# Fitting a helical minibinder to a ricin B lectin domain

How do you grip a surface where aromatic rings sit among charged side chains and exposed loop backbone? Covering the rings shields greasy surface from water, but any polar group buried along with them needs a new partner. That is the problem posed by this site on a ricin B lectin domain-containing protein from Basidiomycota.

The target sequence: MFSKLAIFALLAGLVAAADCEPTTTSPPPTTSTTPPPPPSGVALHPNTASTKCLDVQGAVFANGTPVQVYDCNGTGAQKWVINRGNGQVKVAGTNFCLDAGSSPADGTKMKIWQCYDGLAAQQWYWTGDNRIALTNQGFCLDNTGGSTSNGNPVQIWSCGTGNNNQVWTAVTPKRRAVRYSSSEE

The starting minibinder, 66 residues long: QTAEERAELQKMFDAVVKALQEEDPAAEEKAEKLLRRMRKLGVSTSDKMYQQAEPALGDAKRQKSQ

Predicted complex (target, then binder):
């Protein structure tokens, strides 16, 4: 080595990153990724892992894009419109829905697909115990193997009482705190 | 339409989407059949299933030509 000084004051090059301070927001300011989401979506954390979110891979809003667990980053790929009871789970600001496919089975990997009303693959029941069940089919949204590694695929699996891989914690800015069992009526 | 006719249409629509997701070359034929059946039953072009069926046919045609 020539000199260990190859370590170098490259920090001067890194200071160039600080030169981004002067609002060089060249396109419109860094707002929401594409169309502004109309209602605020919620983040969905796998179980209690509050730094991880249900995520549309690569923020590619197209038919067949995989759904995964990833670090929460506040983007539209991680904002979901979901309501208690039966309904679709939609990527906020888009017409793409959480979709279990036409032949759901244990281990079927999740994707998004263009929303279609009445399509059974897109009908979910958000339970009072914070599971997201494929309506009347016995499968629940499931974090594969319980891993929180970035890119971990999300699947469906037979609903299991006490299976924490099937619990999803929603975070909304103004949502009333709900009891875990949503038996408030 | 009767409840039985609406259930038939829903099953046909589900089959179209299944064929699209599986890249089944029959998806176009299934979508065309669905639209013909809806027209025969007098389903309005403002009906939500009708409005979804036409884009589904378009998707099936694009998929087949690729």
């Amino acid at each position: 080595m020539f000199s260990k000084l190859a370590i170098f004051a490259l920090l001067a090059g890194l200071v160039a990153a600080a030169d981004c301070e002067p609002t060089t927001t060249s396109p419109p300011p860094t707002t929401s990724t594409t169309p502004p989401p109309p209602p605020s979506g919620v983040a969905l954390h796998p179980n209690t892992a509050s730094t991880k979110c249900l995520d549309v891979q690569g923020a590619v809003f197209a038919n067949g894009t995989p759904v995964q667990v990833y670090d929460c980053n506040g983007t539209g790929a991680q904002k979901w419109v979901i309501n208690r009871g039966n309904g679709q789970v939609k990527v906020a600001g888009t017409n793409f829905c959480l979709d279990a496919g036409s032949s759901p089975a244990d281990g079927t990997k999740m994707k998004i697909w263009q929303c279609y009303d009445g399509l059974a693959a897109q009908q979910w029941y958000w339970t009072g115990d914070n599971r997201i069940a494929l309506t009347n089919q016995g499968f629940c949204l499931d974090n594969t193997g319980g891993s929180t590694s970035n890119g971990n695929p999300v699947q469906i699996w037979s609903c299991g009482t006490g299976n924490n891989n099937q619990v999803w914690t929603a975070v909304t800015p103004k949502r009333r705190a709900v009891r875990y069992s949503s038996s408030e009526e | 339409q009767t409840a039985e006719e609406r259930a038939e249409l829903q099953k046909m629509f589900d089959a179209v989407v299944k064929a699209l997701q599986e890249e089944d070359p029959a998806a176009e034929e299934k979508a065309e059949k669905l639209l013909r059946r809806m027209r025969k039953l007098g389903v309005s072009t403002s009906d939500k299933m009708y409005q979804q069926a036409e884009p589904a046919l378009g998707d099936a045609k694009r998929q087949k030509s690729q």

The structures and binding effects described here may be plausible, but all are computed and none is measured.

The starting binder meets the target with helices 1 and 3. On helix 1, F13 rests against target Y116, V17 against target Y116 and L119, and K18 against target S102. Binder Q10 hydrogen-bonds to the backbone of target G118, and binder Q21 to target D99. From helix 3, K48 forms a salt bridge with target D117, while Q52 hydrogen-bonds to that residue's backbone.

Each design makes one swap in the template, meaning the best binder so far.

## Helix 1 and the surface around target W113 and L119

The first design is V17→W, and its predicted binding is weaker than the template's. Valine fits against target Y116 and L119, whereas the tryptophan variant cannot be placed on the target with confidence. The double ring may be too big for the space, though there are no reliable new contacts to confirm it.

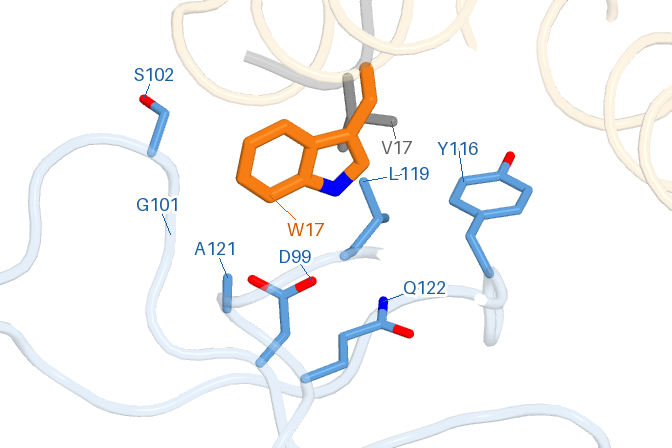
V17→W near target Y116 and L119, with the old side chain in gray, the new one in orange and target residues in blue. Throughout, dashed lines are the polar contacts of just the one model drawn; the discussion ignores those that don't recur across predictions.

Modeling suggests that with Q21→V the binder loses much of its affinity. Glutamine hydrogen-bonds to target D99 and lies against target K111 and W113. Valine is shorter and has no polar group to offer a carboxylate, which may be why no convincing binding mode emerges.

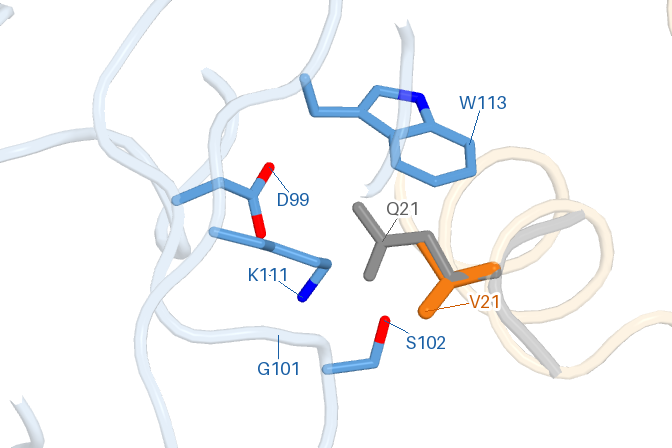
Q21→V laid onto the earlier design's pose, beside target D99, K111 and W113.

Under L20→Y, the interface is expected to become far weaker. The binder's leucine only grazes target W113, and with tyrosine the binder's placement is uncertain. So slight an original contact does not explain so large a loss.

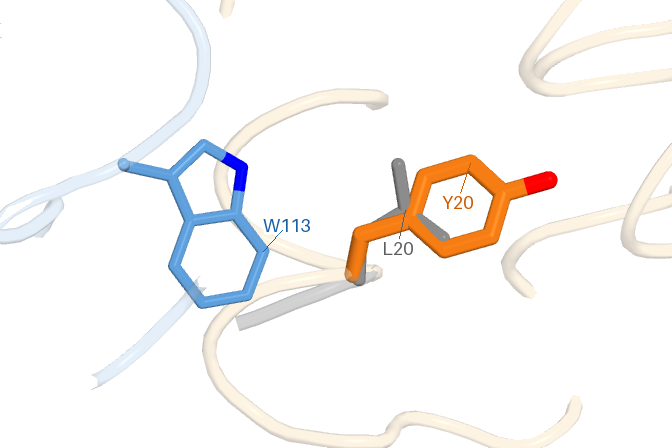
L20→Y laid onto the earlier design's pose, next to target W113.

Next to be assessed is V17→F, whose computed binding is weaker than the template's. As with tryptophan, valine's packing on target Y116 and L119 gives way to an unreliable pose. Phenylalanine is thoroughly hydrophobic, so size or shape is the likelier trouble.

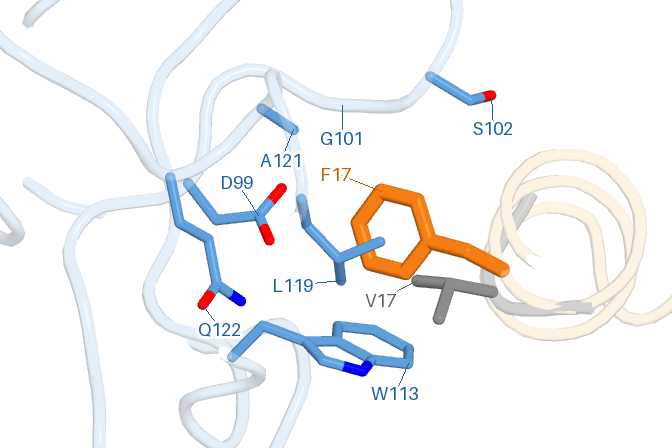
V17→F with target W113, L119 and A121 nearby.

With Q21→W, modeling points to a large loss of affinity. No trustworthy arrangement replaces glutamine's contacts with target D99, K111 and W113. Tryptophan does carry a hydrogen-bond donor, but its rigid ring system may be unable to aim it at D99 while fitting among the neighbors.

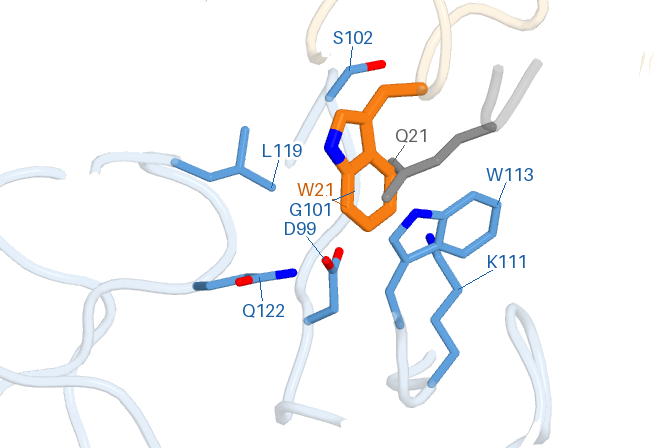
Q21→W among target D99, K111 and W113.

## The target's Q114 to G118 stretch

Under Q10→R, the interface is predicted to become stronger. Arginine still lies against target G118, but its hydrogen bond goes to the backbone of target D117 instead of G118. Its long reach and donor-rich tip plausibly suit exposed loop carbonyls. Over on helix 3, binder D59 also gains a hydrogen bond to target N63. R10 joins the template.

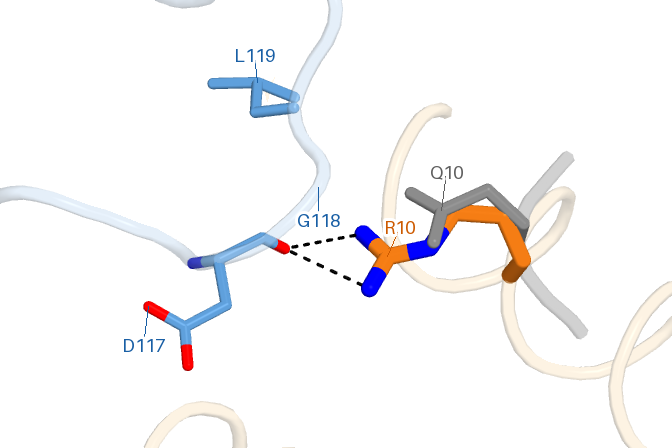
Q10→R beside target D117, G118 and L119.

The A56→Y design comes next, and its modeled binding is far weaker than that of the new template. Alanine just brushes target Y116. With tyrosine, the binder adopts a different pose, in which the new side chain leans on target Y125 and hydrogen-bonds to target N136. The ring probably cannot fit in the original arrangement, so A56 stays.

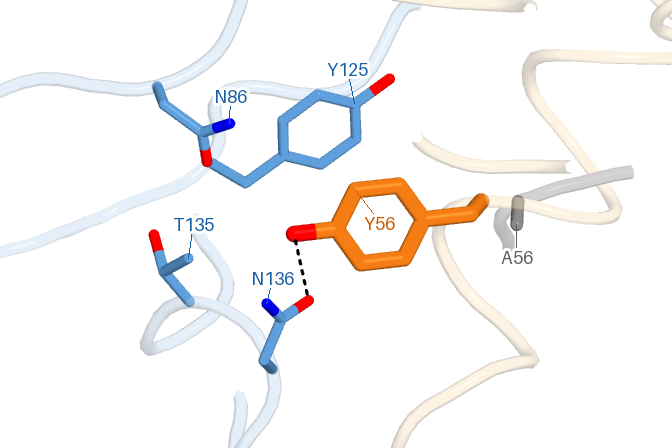
A56→Y near target Y125 and N136, with the old binder laid onto the new pose.

Modeling suggests that the binder gains affinity upon P55→T. Proline hardly reaches target Q114, while threonine settles against it. Removing proline also restores a backbone NH, which may steady helix 3, and either effect could contribute. T55 is carried forward alongside R10.

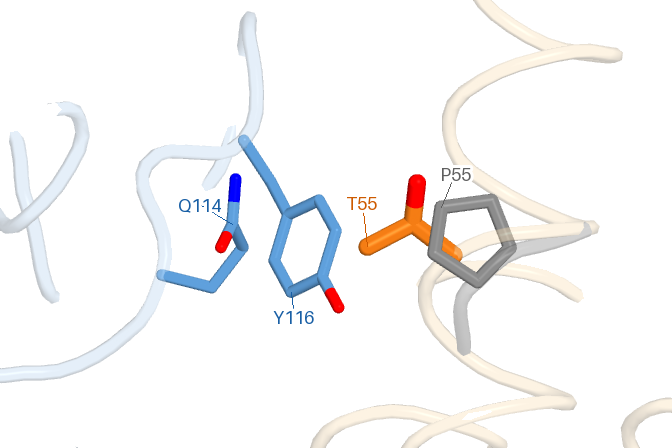
P55→T next to target Q114 and Y116.

## Polar contacts at target D99, D117 and N63

Under Q21→Y, the interface is expected to grow stronger. Tyrosine keeps the hydrogen bond to target D99 and the contacts with K111 and W113, and adds packing against target D99, G101 and S102. Elsewhere, binder Q52 gains a further hydrogen bond to target D117, and binder A56 now rests on target Y116.

The phenol seems to do glutamine's polar job while covering more surface. Given the tryptophan result, the shape of the ring and the position of its donor probably both matter. The template now carries R10, Y21 and T55.

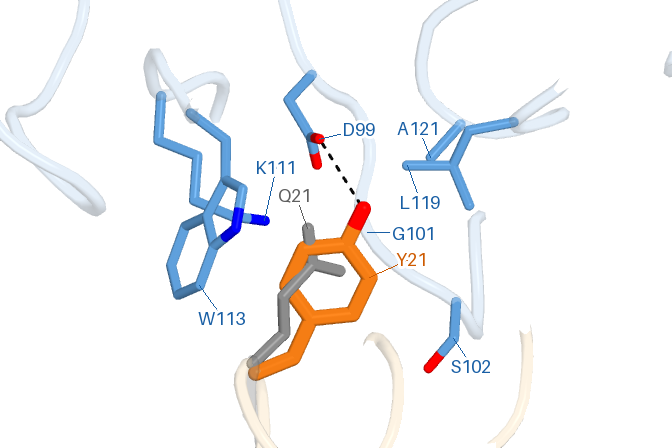
Q21→Y among target D99, G101, S102, K111 and W113.

For the R10→A design, predicted binding is weaker than the template's. Arginine's contacts with target D117 and G118 disappear, and alanine makes no lasting contact of its own. Binder Q52 also loses its added hydrogen bond to target D117, and binder A56 its packing on target Y116. A methyl group is presumably too short to hold this loop.

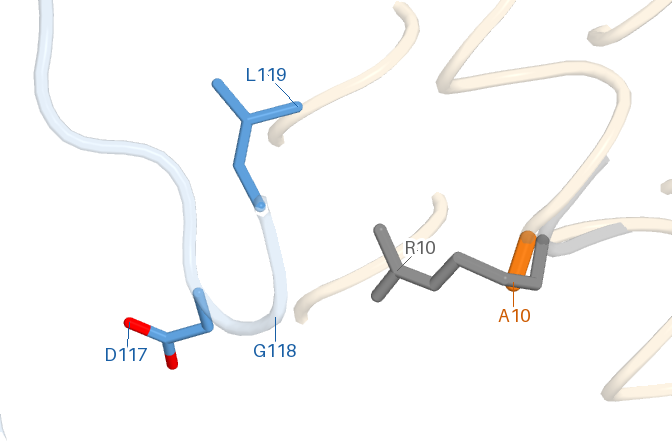
R10→A beside target D117, G118 and L119.

Upon D59→P, the modeled affinity falls sharply. In the template, the aspartate hydrogen-bonds to target N63 and Y116. Proline has no consistent contact with the target, and binder T55 and A56 come away from target Q114 and Y116, respectively. The swap removes hydrogen-bond acceptors and may also distort helix 3, and this design cannot separate those costs.

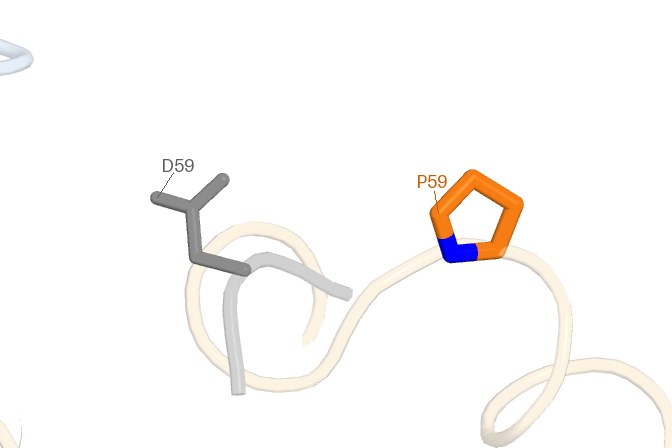
D59→P, with the old binder laid onto the new pose and no target residue close enough to be drawn.

## The patch lined by target D99, G101 and S102

Under Y21→K, the interface is predicted to become far weaker. Lysine forms a salt bridge with target D99 and touches G101 and W113, but gives up tyrosine's packing on target D99, S102 and K111. Pairing charges apparently does not make up for the ring. Lysine is also costly to strip of water, and target K111 may repel it.

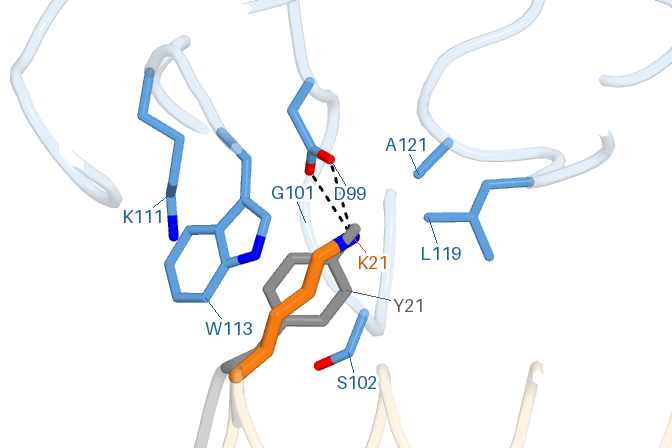
Y21→K near target D99, G101, K111 and W113.

The design assessed next is Y21→F, and its computed binding is far weaker than the template's. Phenylalanine lacks only the hydroxyl, the group that lets tyrosine's side chain hydrogen-bond to target D99, yet the binder no longer finds a dependable pose. This close comparison suggests that the ring needs its polar anchor.

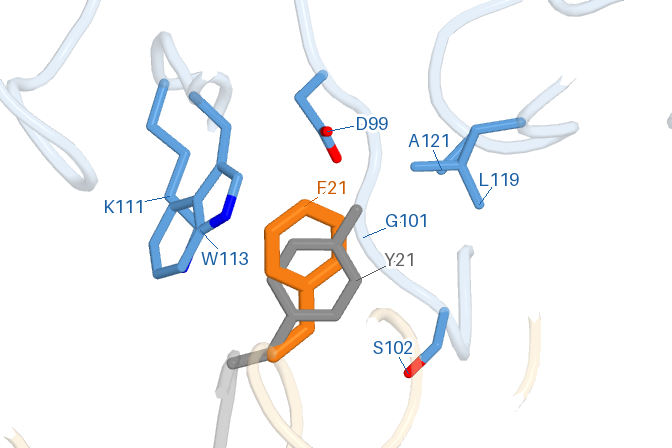
Y21→F among target D99, S102, K111 and W113.

Modeling suggests that V17→Y costs the binder affinity. The new tyrosine retains valine's contacts with target Y116 and L119, spreads onto target D99, G101, S102, W113 and A121, and hydrogen-bonds to D99. Binder E22 gains a hydrogen bond to target S102 as well.

However, binder Y21 loses both its hydrogen bond and its packing with D99, so the tyrosines appear to compete for one partner. Like tryptophan and phenylalanine, tyrosine probably takes up more room than position 17 can spare.

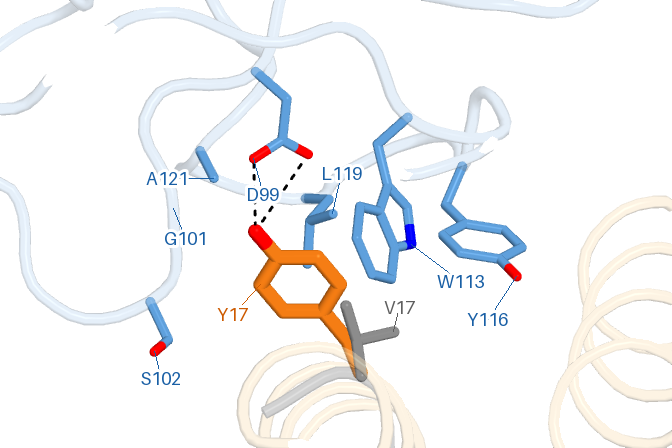
V17→Y with target D99, W113, Y116 and L119.

Under Y21→V, the interface is expected to weaken greatly. Tyrosine's hold on target D99 and its neighbors gives way to an uncertain placement, just as when valine replaced glutamine. A short, nonpolar side chain seems unsuited here even with R10 and T55 in the binder.

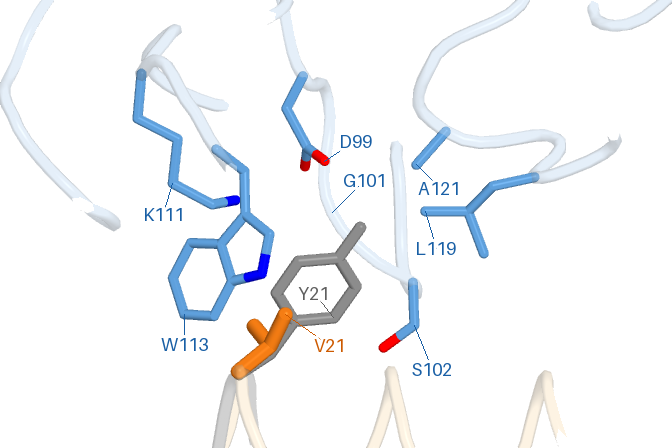
Y21→V laid onto the earlier design's pose, beside target D99, K111 and W113.

## Helix 3 against target Y116

In the A56→Q design, predicted binding is weaker than the template's. Glutamine lies against target Y116 as alanine does, but binder Q52 loses its added hydrogen bond to target D117. Together with the tyrosine swap here, this suggests that extra bulk disturbs the seating of helix 3.

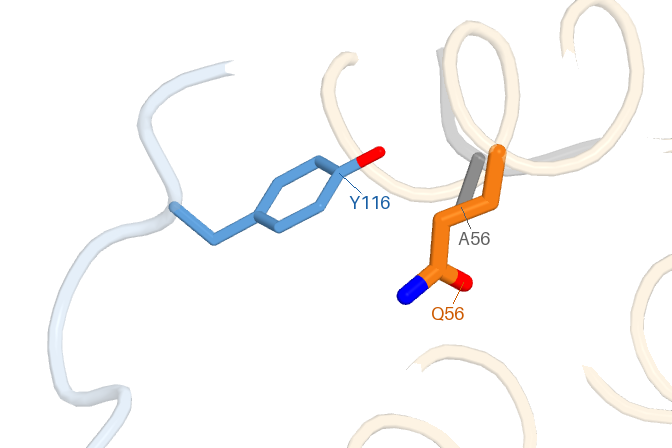
A56→Q next to target Y116.

## The whole interface

The best design overall combines Q10→R, P55→T and Q21→Y. It is predicted to bind far better than the starting binder, and its interface is modeled with confidence.

Its sequence: QTAEERAELRKMFDAVVKALYEEDPAAEEKAEKLLRRMRKLGVSTSDKMYQQAETALGDAKRQKSQ

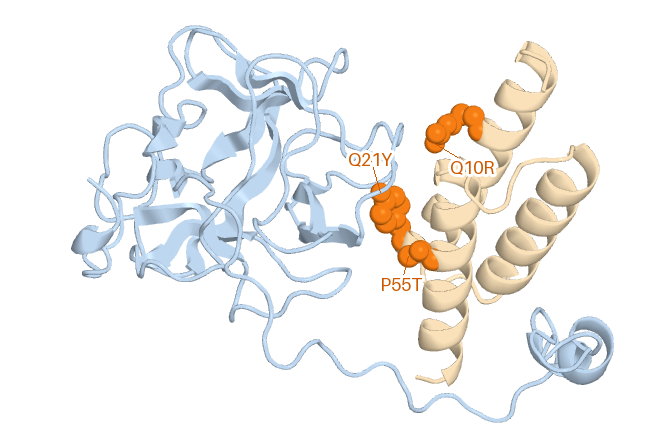
The final complex, with the target in pale blue, the binder in pale orange and the side chains that differ from the start as orange spheres.

On binder helix 1, the predictions favor tyrosine at position 21, where it pairs a hydroxyl for target D99 with a ring that covers the surface from G101 and S102 to K111 and W113. Glutamine serves less well, and valine, tryptophan, phenylalanine and lysine all bring large predicted losses. Position 10 favors a long donor, arginine, that reaches the backbone of target D117. Positions 17 and 20 do better with valine and leucine than with the aromatics tried.

On binder helix 3, the predictions favor threonine at 55 against target Q114, a small alanine at 56 against target Y116, and aspartate at 59 to hydrogen-bond with target N63 and Y116. Binder F13, K18, K48 and Q52 complete the modeled interface around target Y116, S102 and D117, although no swap tests them.

The things to avoid, by these predictions, are added bulk at binder positions 17, 20 and 56, proline at 55 or 59, and any new contact that displaces binder Y21 from target D99.